The starting design was a 63-residue minibinder that lay against the tRNA threonylcarbamoyladenosine biosynthesis protein TsaE from Saccharospirillaceae, its third strand paired with a strand of the target. All structures and outcomes described here were computed with a structural model and, though likely, have not been verified by experiment.

Target sequence: MPAFGAQLAKACRSGSVIYLQGTLGMGKTTLSRCVVEATGWQGRVKSPTYTLVEQYSGNLVEALHFDLYRLADPEELEFLGVRDFDQHQAIWLIEWPERGAGLLPPADIEVYFEDAQNSRKLRLVACSDKGAQQLQQMEAMA

Starting binder sequence: PIVKIQYLKDGSIQVLLIRRKREDEEDEGDGGGYGNFKVRLWLIDSEQELRRVLREFYAEAAQ

Predicted starting complex, target first:
Amino acid sequence: MPAFGAQLAKACRSGSVIYLQGTLGMGKTTLSRCVVEATGWQGRVKSPTYTLVEQYSGNLVEALHFDLYRLADPEELEFLGVRDFDQHQAIWLIEWPERGAGLLPPADIEVYFEDAQNSRKLRLVACSDKGAQQLQQMEAMA
Amino acid sequence: PIVKIQYLKDGSIQVLLIRRKREDEEDEGDGGGYGNFKVRLWLIDSEQELRRVLREFYAEAAQ
């Protein structure tokens, strides 16, 4: 996971909106932490489950980590000023993106967390030209 | 169709899959892409899963 998170952070250094799809406990937060750490952030990585968003100014690129599991009303995203972040070249790591549908920027990459009999697997899908270039660049970084 | 496979040092397998979109694949979240192409990447941990992923991909590409 840490090596993959580092590849993803480097491929997405120009910024990317990444939706994290999957049920509770599938590794979404673990991947998010690995990506945040790979941006060069050296501080504590906190769970955004109750704050909805945490922002990290890494050396490589800025990261925004959203967890929308507890989002009750889309207006909470407006209150957090999500549109102010939209113009930033940052990596957006969005857990439970369906809760914020209509208010989030469109994804460049969707990550599907799947469980297969004591193994875990990730399926990354490009949703934009930017996302497609980023996934292709991950191969080059290995 | 393009397939690129990497075996990583931790035993995981990274598989990049690229094919041309079909006319009927408008607005699908799964298998989004780059222009006229669908681009996906898998991170998996067994040869059994690799065979399943490749079988499914080539079946899609033959449509």

Binder Val39, Leu41 and Leu43 formed backbone hydrogen bonds with target Ala126, Leu124 and Leu122, respectively, and their side chains met a nonpolar surface that included target Phe4, Leu135 and Met138. On the strand's other face, binder Trp42 and Ile44 lay against target Lys121, which formed a salt bridge with Glu49 of the binder helix. The binder's first two strands rested on the target helix bearing Gln136 and Glu139. Each trial was made from, and compared with, the best design up to that point, termed the template.

Trial 1 combined Q6R/W42F, and the predicted effect was positive. In the binder's first strand, Gln6 had hydrogen-bonded to the backbone of target Glu139, whereas Arg6 formed a salt bridge with its carboxylate. The smaller ring of binder Phe42 kept the packing against target Lys121 and Arg123, and binder Arg52 no longer sat near the similarly charged lysine. Better charge pairing may explain the gain, though neither substitution was tested alone. Both were carried forward.

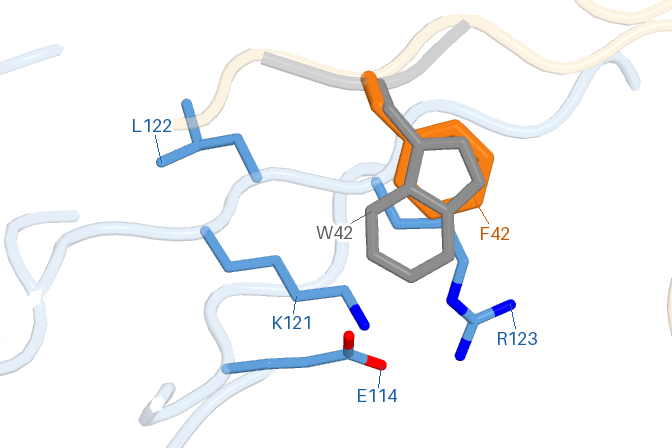
W42F beside target Lys121 and Arg123, with the old side chain in gray, the new one in orange and target residues in blue. Dashes in these pictures mark polar contacts in a single prediction; some don't hold up in repeat predictions, and the text doesn't count them.

In trial 2, G32N/R40M also had a positive predicted effect. Gly32, in a binder loop, had grazed target Ala126, and Asn32 found no lasting partner. In the third strand, Arg40 had rested on target Val125, which Met40 only brushed, along with target Leu124 and Leu135. These contacts did not explain the improvement. The variant became the template.

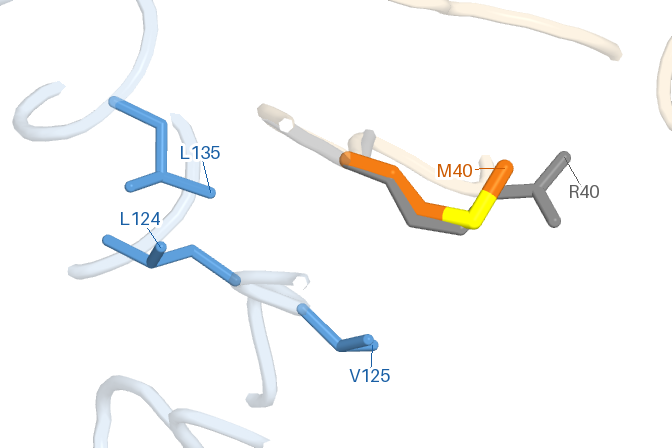
R40M with target Leu124, Val125 and Leu135.

The predicted effect of R6E/I44V in trial 3 was neutral. Binder Glu6 gave up the salt bridge to target Glu139 but lay against that residue and hydrogen-bonded to the backbone of target Ala140. The shorter binder Val44 scarcely reached target Lys121. New contacts elsewhere, including binder Leu8 on target Phe4, may have offset the losses. The template was retained.

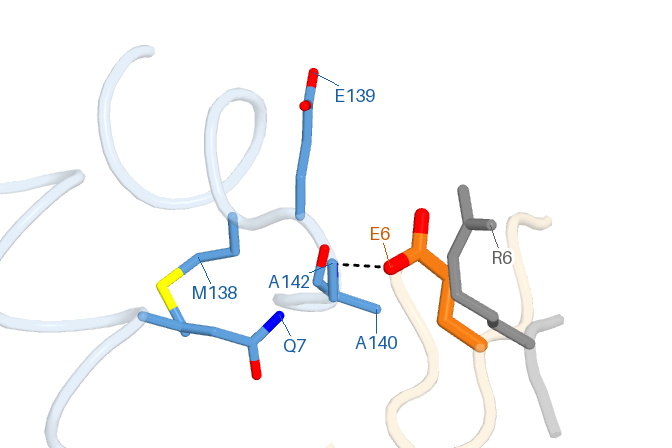
R6E with target Glu139, Ala140 and Ala142.

Trial 4 tested F42Y/L43F, with a negative predicted effect. Binder Tyr42 packed as phenylalanine had. Binder Phe43 kept the backbone bond to target Leu122 and the contact with target Phe4, but its side chain left that leucine for target Leu124 and Met138. Neighbouring binder Leu41 lost its packing on target Phe4 and Leu124, suggesting that the bulkier ring displaced it. Neither substitution was kept.

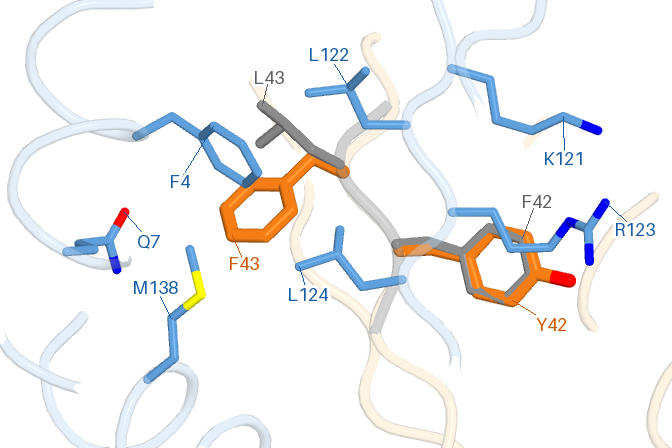
F42Y/L43F with target Phe4, Lys121, Leu122, Arg123, Leu124 and Met138.

For I18L, in trial 5, the predicted effect was negative, and the template stood. Ile18 in the binder's second strand had leaned on target Gln136, which leucine hardly reached, and binder Tyr34 lost contact with target Asp129. Since the two side chains are isomers, shape probably mattered: isoleucine branches next to the backbone, which tends to suit a strand.

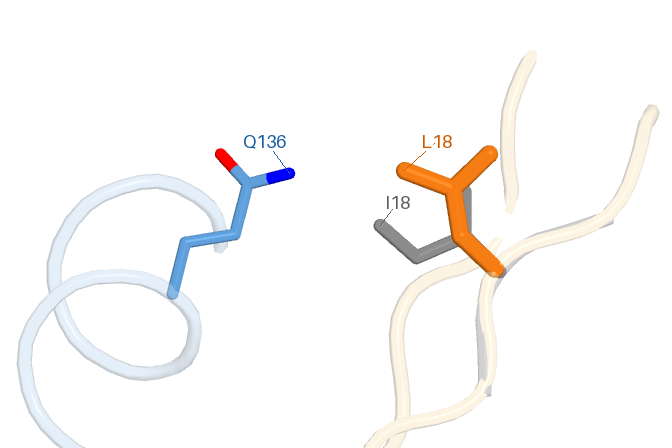
I18L beside target Gln136.

Trial 6 examined F42Y alone, which was predicted to be neutral and was not adopted. Either ring lay against target Lys121 and Arg123, so the hydroxyl appeared to add little. This pointed to L43F as the likely source of the loss in trial 4.

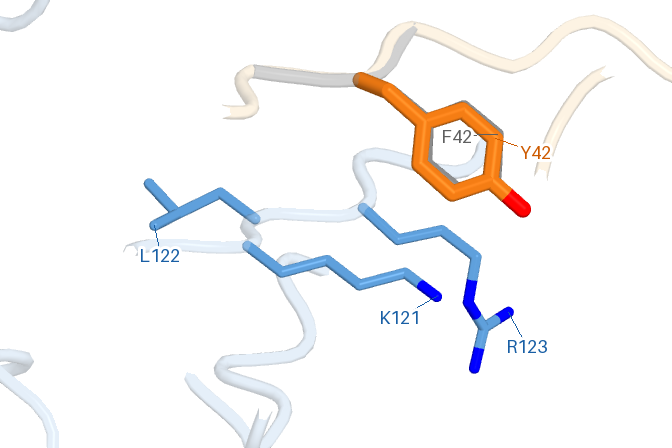
F42Y with target Lys121, Leu122 and Arg123.

In trial 7, K4I/E49L had a strongly negative predicted effect and was discarded. The binder could no longer be placed reliably on the target. In the template, first-strand Lys4 had touched target Glu139, while Glu49 in the helix had touched target Ala116 and paired with target Lys121. Removing charges that complemented the target was a plausible cause, but the two substitutions could not be separated.

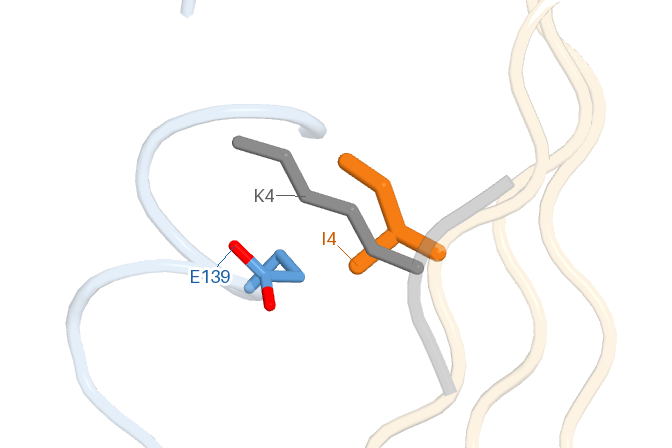
K4I near target Glu139, with the variant superimposed on the earlier design's pose.

Trial 8 introduced N32V/L43V, and the predicted effect was negative. Binder position 32 remained without a stable partner. Binder Val43 preserved the backbone bond and the packing on target Phe4 and Leu122, yet binder Leu41 again shifted from target Phe4 and Leu124 to Met138. Together with trial 4, this suggested that either a larger or a smaller residue at position 43 disturbed its neighbour. The template was unchanged.

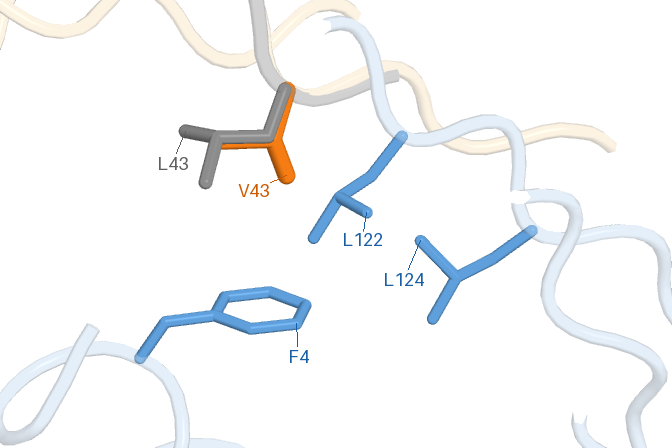
L43V with target Phe4, Leu122 and Leu124.

L41K/F42Y, in trial 9, gave a large negative predicted effect and was set aside. The binder took up a different pose in which neither residue held on to the target. Binder Leu41 had sat among target Phe4, Leu124 and Leu135, where burying a charge would be costly. Because F42Y alone was neutral, the lysine was the probable cause.

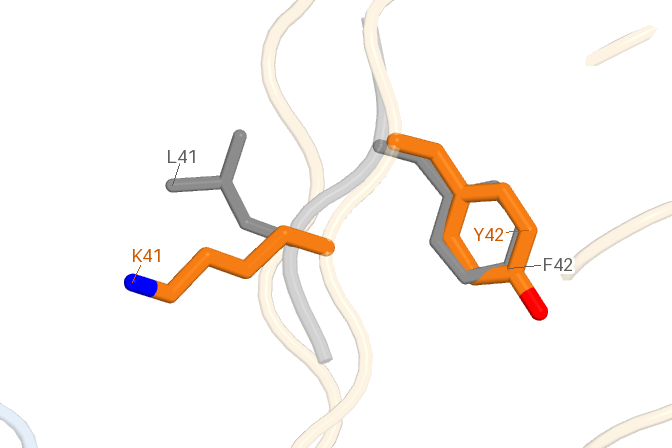
L41K/F42Y, with the old binder superimposed on the new pose.

Trial 10 paired Q14S/V53N, with a strongly negative predicted effect. In the binder's second strand, Ser14 lost the hydrogen bond that glutamine had made to target Gln7. In the binder helix, Val53 had only skimmed target Lys121, whereas Asn53 hydrogen-bonded to it, and the salt bridge from binder Glu49 disappeared. Asparagine may have competed for the lysine or unsettled the helix, although its share of the loss was not isolated. Neither substitution was retained.

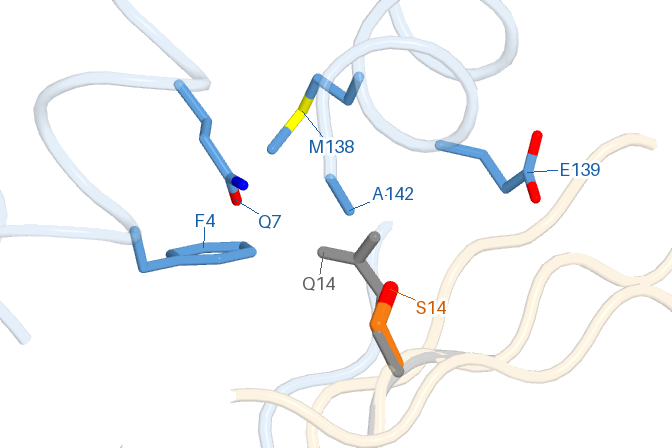
Q14S with target Phe4, Gln7 and Met138.

The predicted effect of Y34V/L41I in trial 11 was negative, leaving the template in place. In the binder loop, Val34 touched target Cys127 and Ser128 but lost the tyrosine's contacts with target Asp129 and Ala132. Binder Ile41 kept its backbone bond and lay against target Leu135 and Met138, no longer packing on target Phe4 or Leu124. Either change could have contributed.

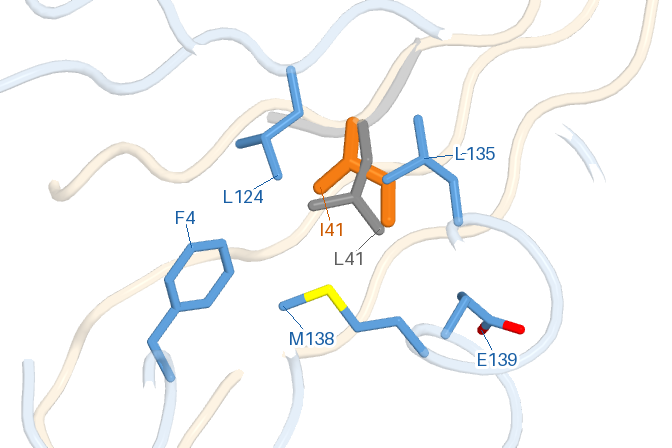
L41I with target Phe4, Leu124, Leu135 and Met138.

Trial 12 varied the same positions with Y34Q/L41V, and the predicted effect was again negative. Binder Gln34 touched target Ala132 and made a hydrogen bond through its backbone to target Asp129. Binder Val41 still reached target Phe4 and Leu135, but kept only the backbone bond to target Leu124. As in trial 11, binder Leu16 parted from target Gln136. Leucine may therefore fill this site better than β-branched residues do, although position 34 changed both times. The variant was dropped.

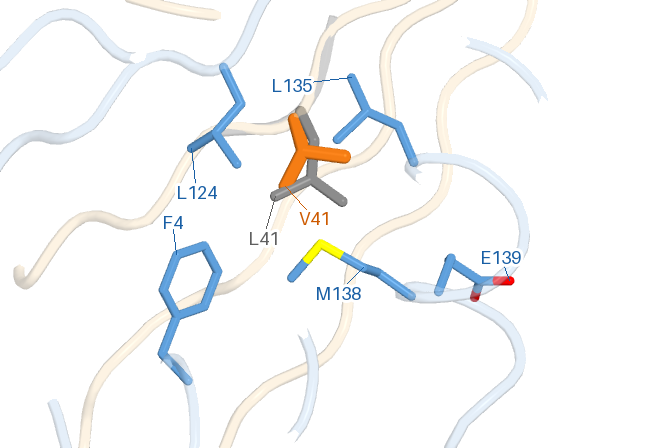
L41V with target Phe4, Leu124 and Leu135.

In trial 13, Q14M had a positive predicted effect. Binder Met14 exchanged the glutamine's hydrogen bond to target Gln7 for packing against target Phe4, Met138 and Ala142, and binder Arg6 added packing on target Glu139. The long, flexible, nonpolar side chain probably extended the hydrophobic interface in a way that neither glutamine nor serine could. This variant became the template.

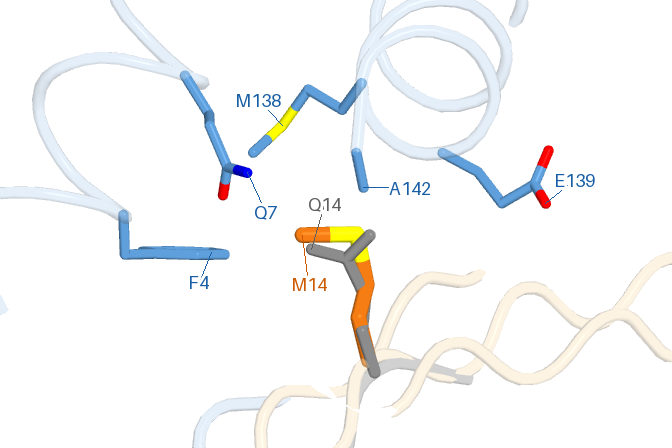
Q14M with target Phe4, Gln7, Met138 and Ala142.

V39I, in trial 14, was predicted to be neutral. Like valine, binder Ile39 paired with the backbone of target Ala126 and rested on target Ala132 and Leu135. The extra methyl group seemed to fit without benefit, and valine was kept.

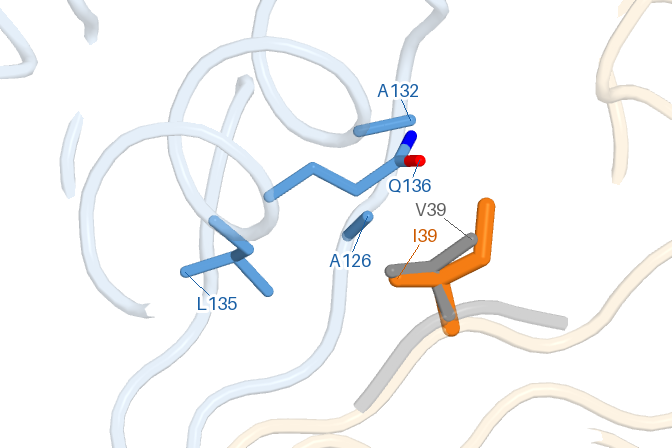
V39I with target Ala126, Ala132 and Leu135.

Trial 15 restored the starting loop residue with N32G, and the predicted effect was negligible. Binder Gly32 lightly touched target Val125, Ala126 and Cys127, and binder Gly33 regained a backbone bond to that alanine. The result suggested that R40M had supplied the gain in trial 2, although the template had since changed. Asn32 stayed in the binder.

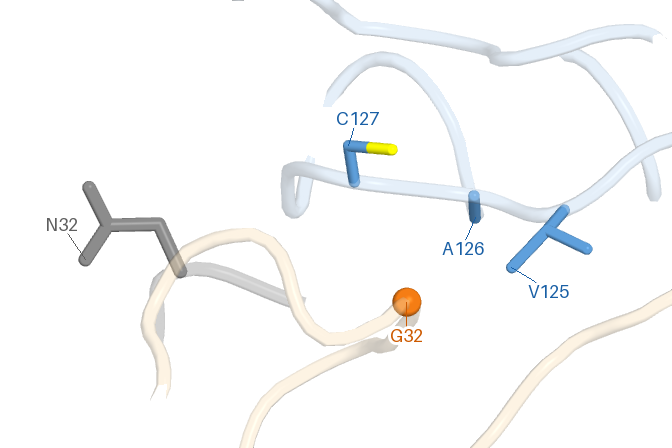
N32G near target Val125, Ala126 and Cys127, with the old binder superimposed on the new pose.

For I18D, in trial 16, the predicted effect was strongly negative. Binder Asp18 hydrogen-bonded to target Gln136 instead of packing against it, and binder Asp45 lost its contacts with target Arg120. Aspartate is charged and poorly suited to strands, and together with I18L it suggested a preference here for a nonpolar, β-branched residue. Isoleucine was retained.

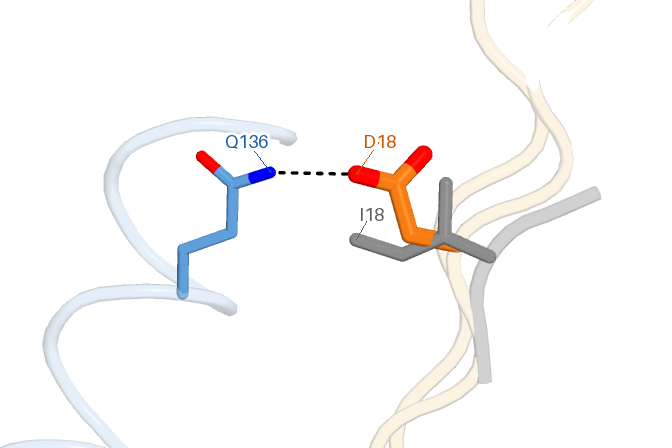
I18D beside target Gln136.

Trial 17 tested Y34E, whose predicted effect was neutral. Binder Tyr34 had rested on target Asp129, and glutamate placed a like charge near it. The loop may have been flexible enough to tolerate the repulsion, or a new salt bridge between binder Asp45 and target Arg120 may have compensated. The template did not change.

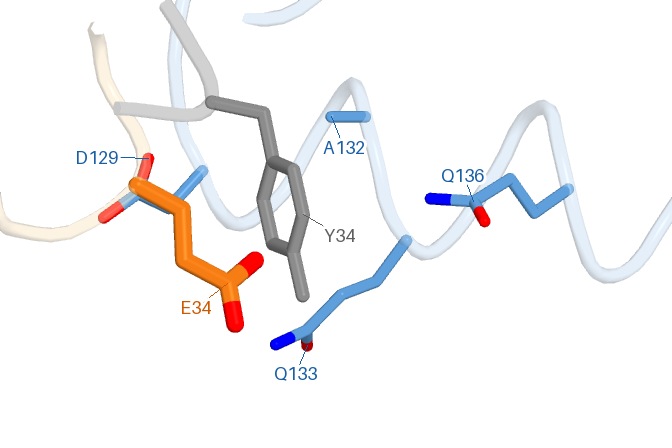
Y34E with target Asp129 and Ala132.

In trial 18, N32E/I44P produced a large negative predicted effect and was not kept. Binder Glu32, like asparagine, had no persistent target contact. Binder Pro44 lost the isoleucine's packing on target Lys121, as did neighbouring binder Phe42, while binder Leu41 parted from target Phe4. Proline lacks an amide hydrogen and restricts the backbone, so it plausibly distorted the pairing strand, though it was not tested alone.

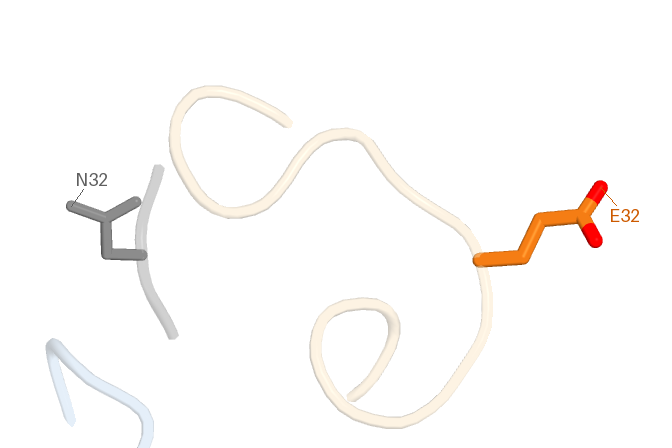
N32E, with the old binder superimposed on the new pose.

The best design overall was that of trial 13, carrying Q6R/Q14M/G32N/R40M/W42F. Relative to the start, the combined predicted effect was strongly positive, and the interface was modelled with confidence.

Final binder sequence: PIVKIRYLKDGSIMVLLIRRKREDEEDEGDGNGYGNFKVMLFLIDSEQELRRVLREFYAEAAQ

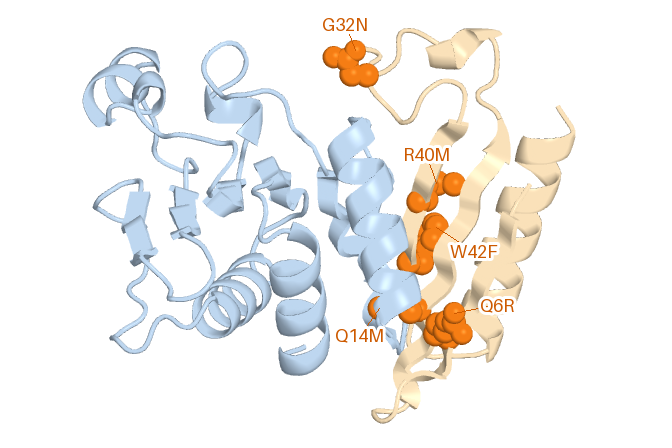
The final complex, with the target in pale blue, the binder in pale orange and side chains that differ from the start as orange spheres.

Overall, the predictions favored a binder strand paired with the target backbone at Leu122, Leu124 and Ala126, presenting valine or isoleucine at binder position 39 and leucines at 41 and 43. They favored extending this nonpolar face with binder Met14 against target Phe4 and Met138, and keeping binder Ile18 against target Gln136. On the opposite face, phenylalanine or tyrosine at binder position 42 suited target Lys121 and Arg123, and methionine appeared preferable to arginine at position 40. Around the edge, the best design set binder Lys4 and Arg6 beside target Glu139 and binder Glu49 beside target Lys121, although the arginine was replaceable in one paired trial. Binder loop positions 32 and 34 tolerated the single substitutions tried. The predictions disfavored charge at binder positions 18 and 41, and even the conservative I18L. On the evidence of paired substitutions, they also disfavored reshaping the leucines at 41 and 43, placing proline in the pairing strand, combining Ser14 with Asn53, and making positions 4 and 49 both nonpolar.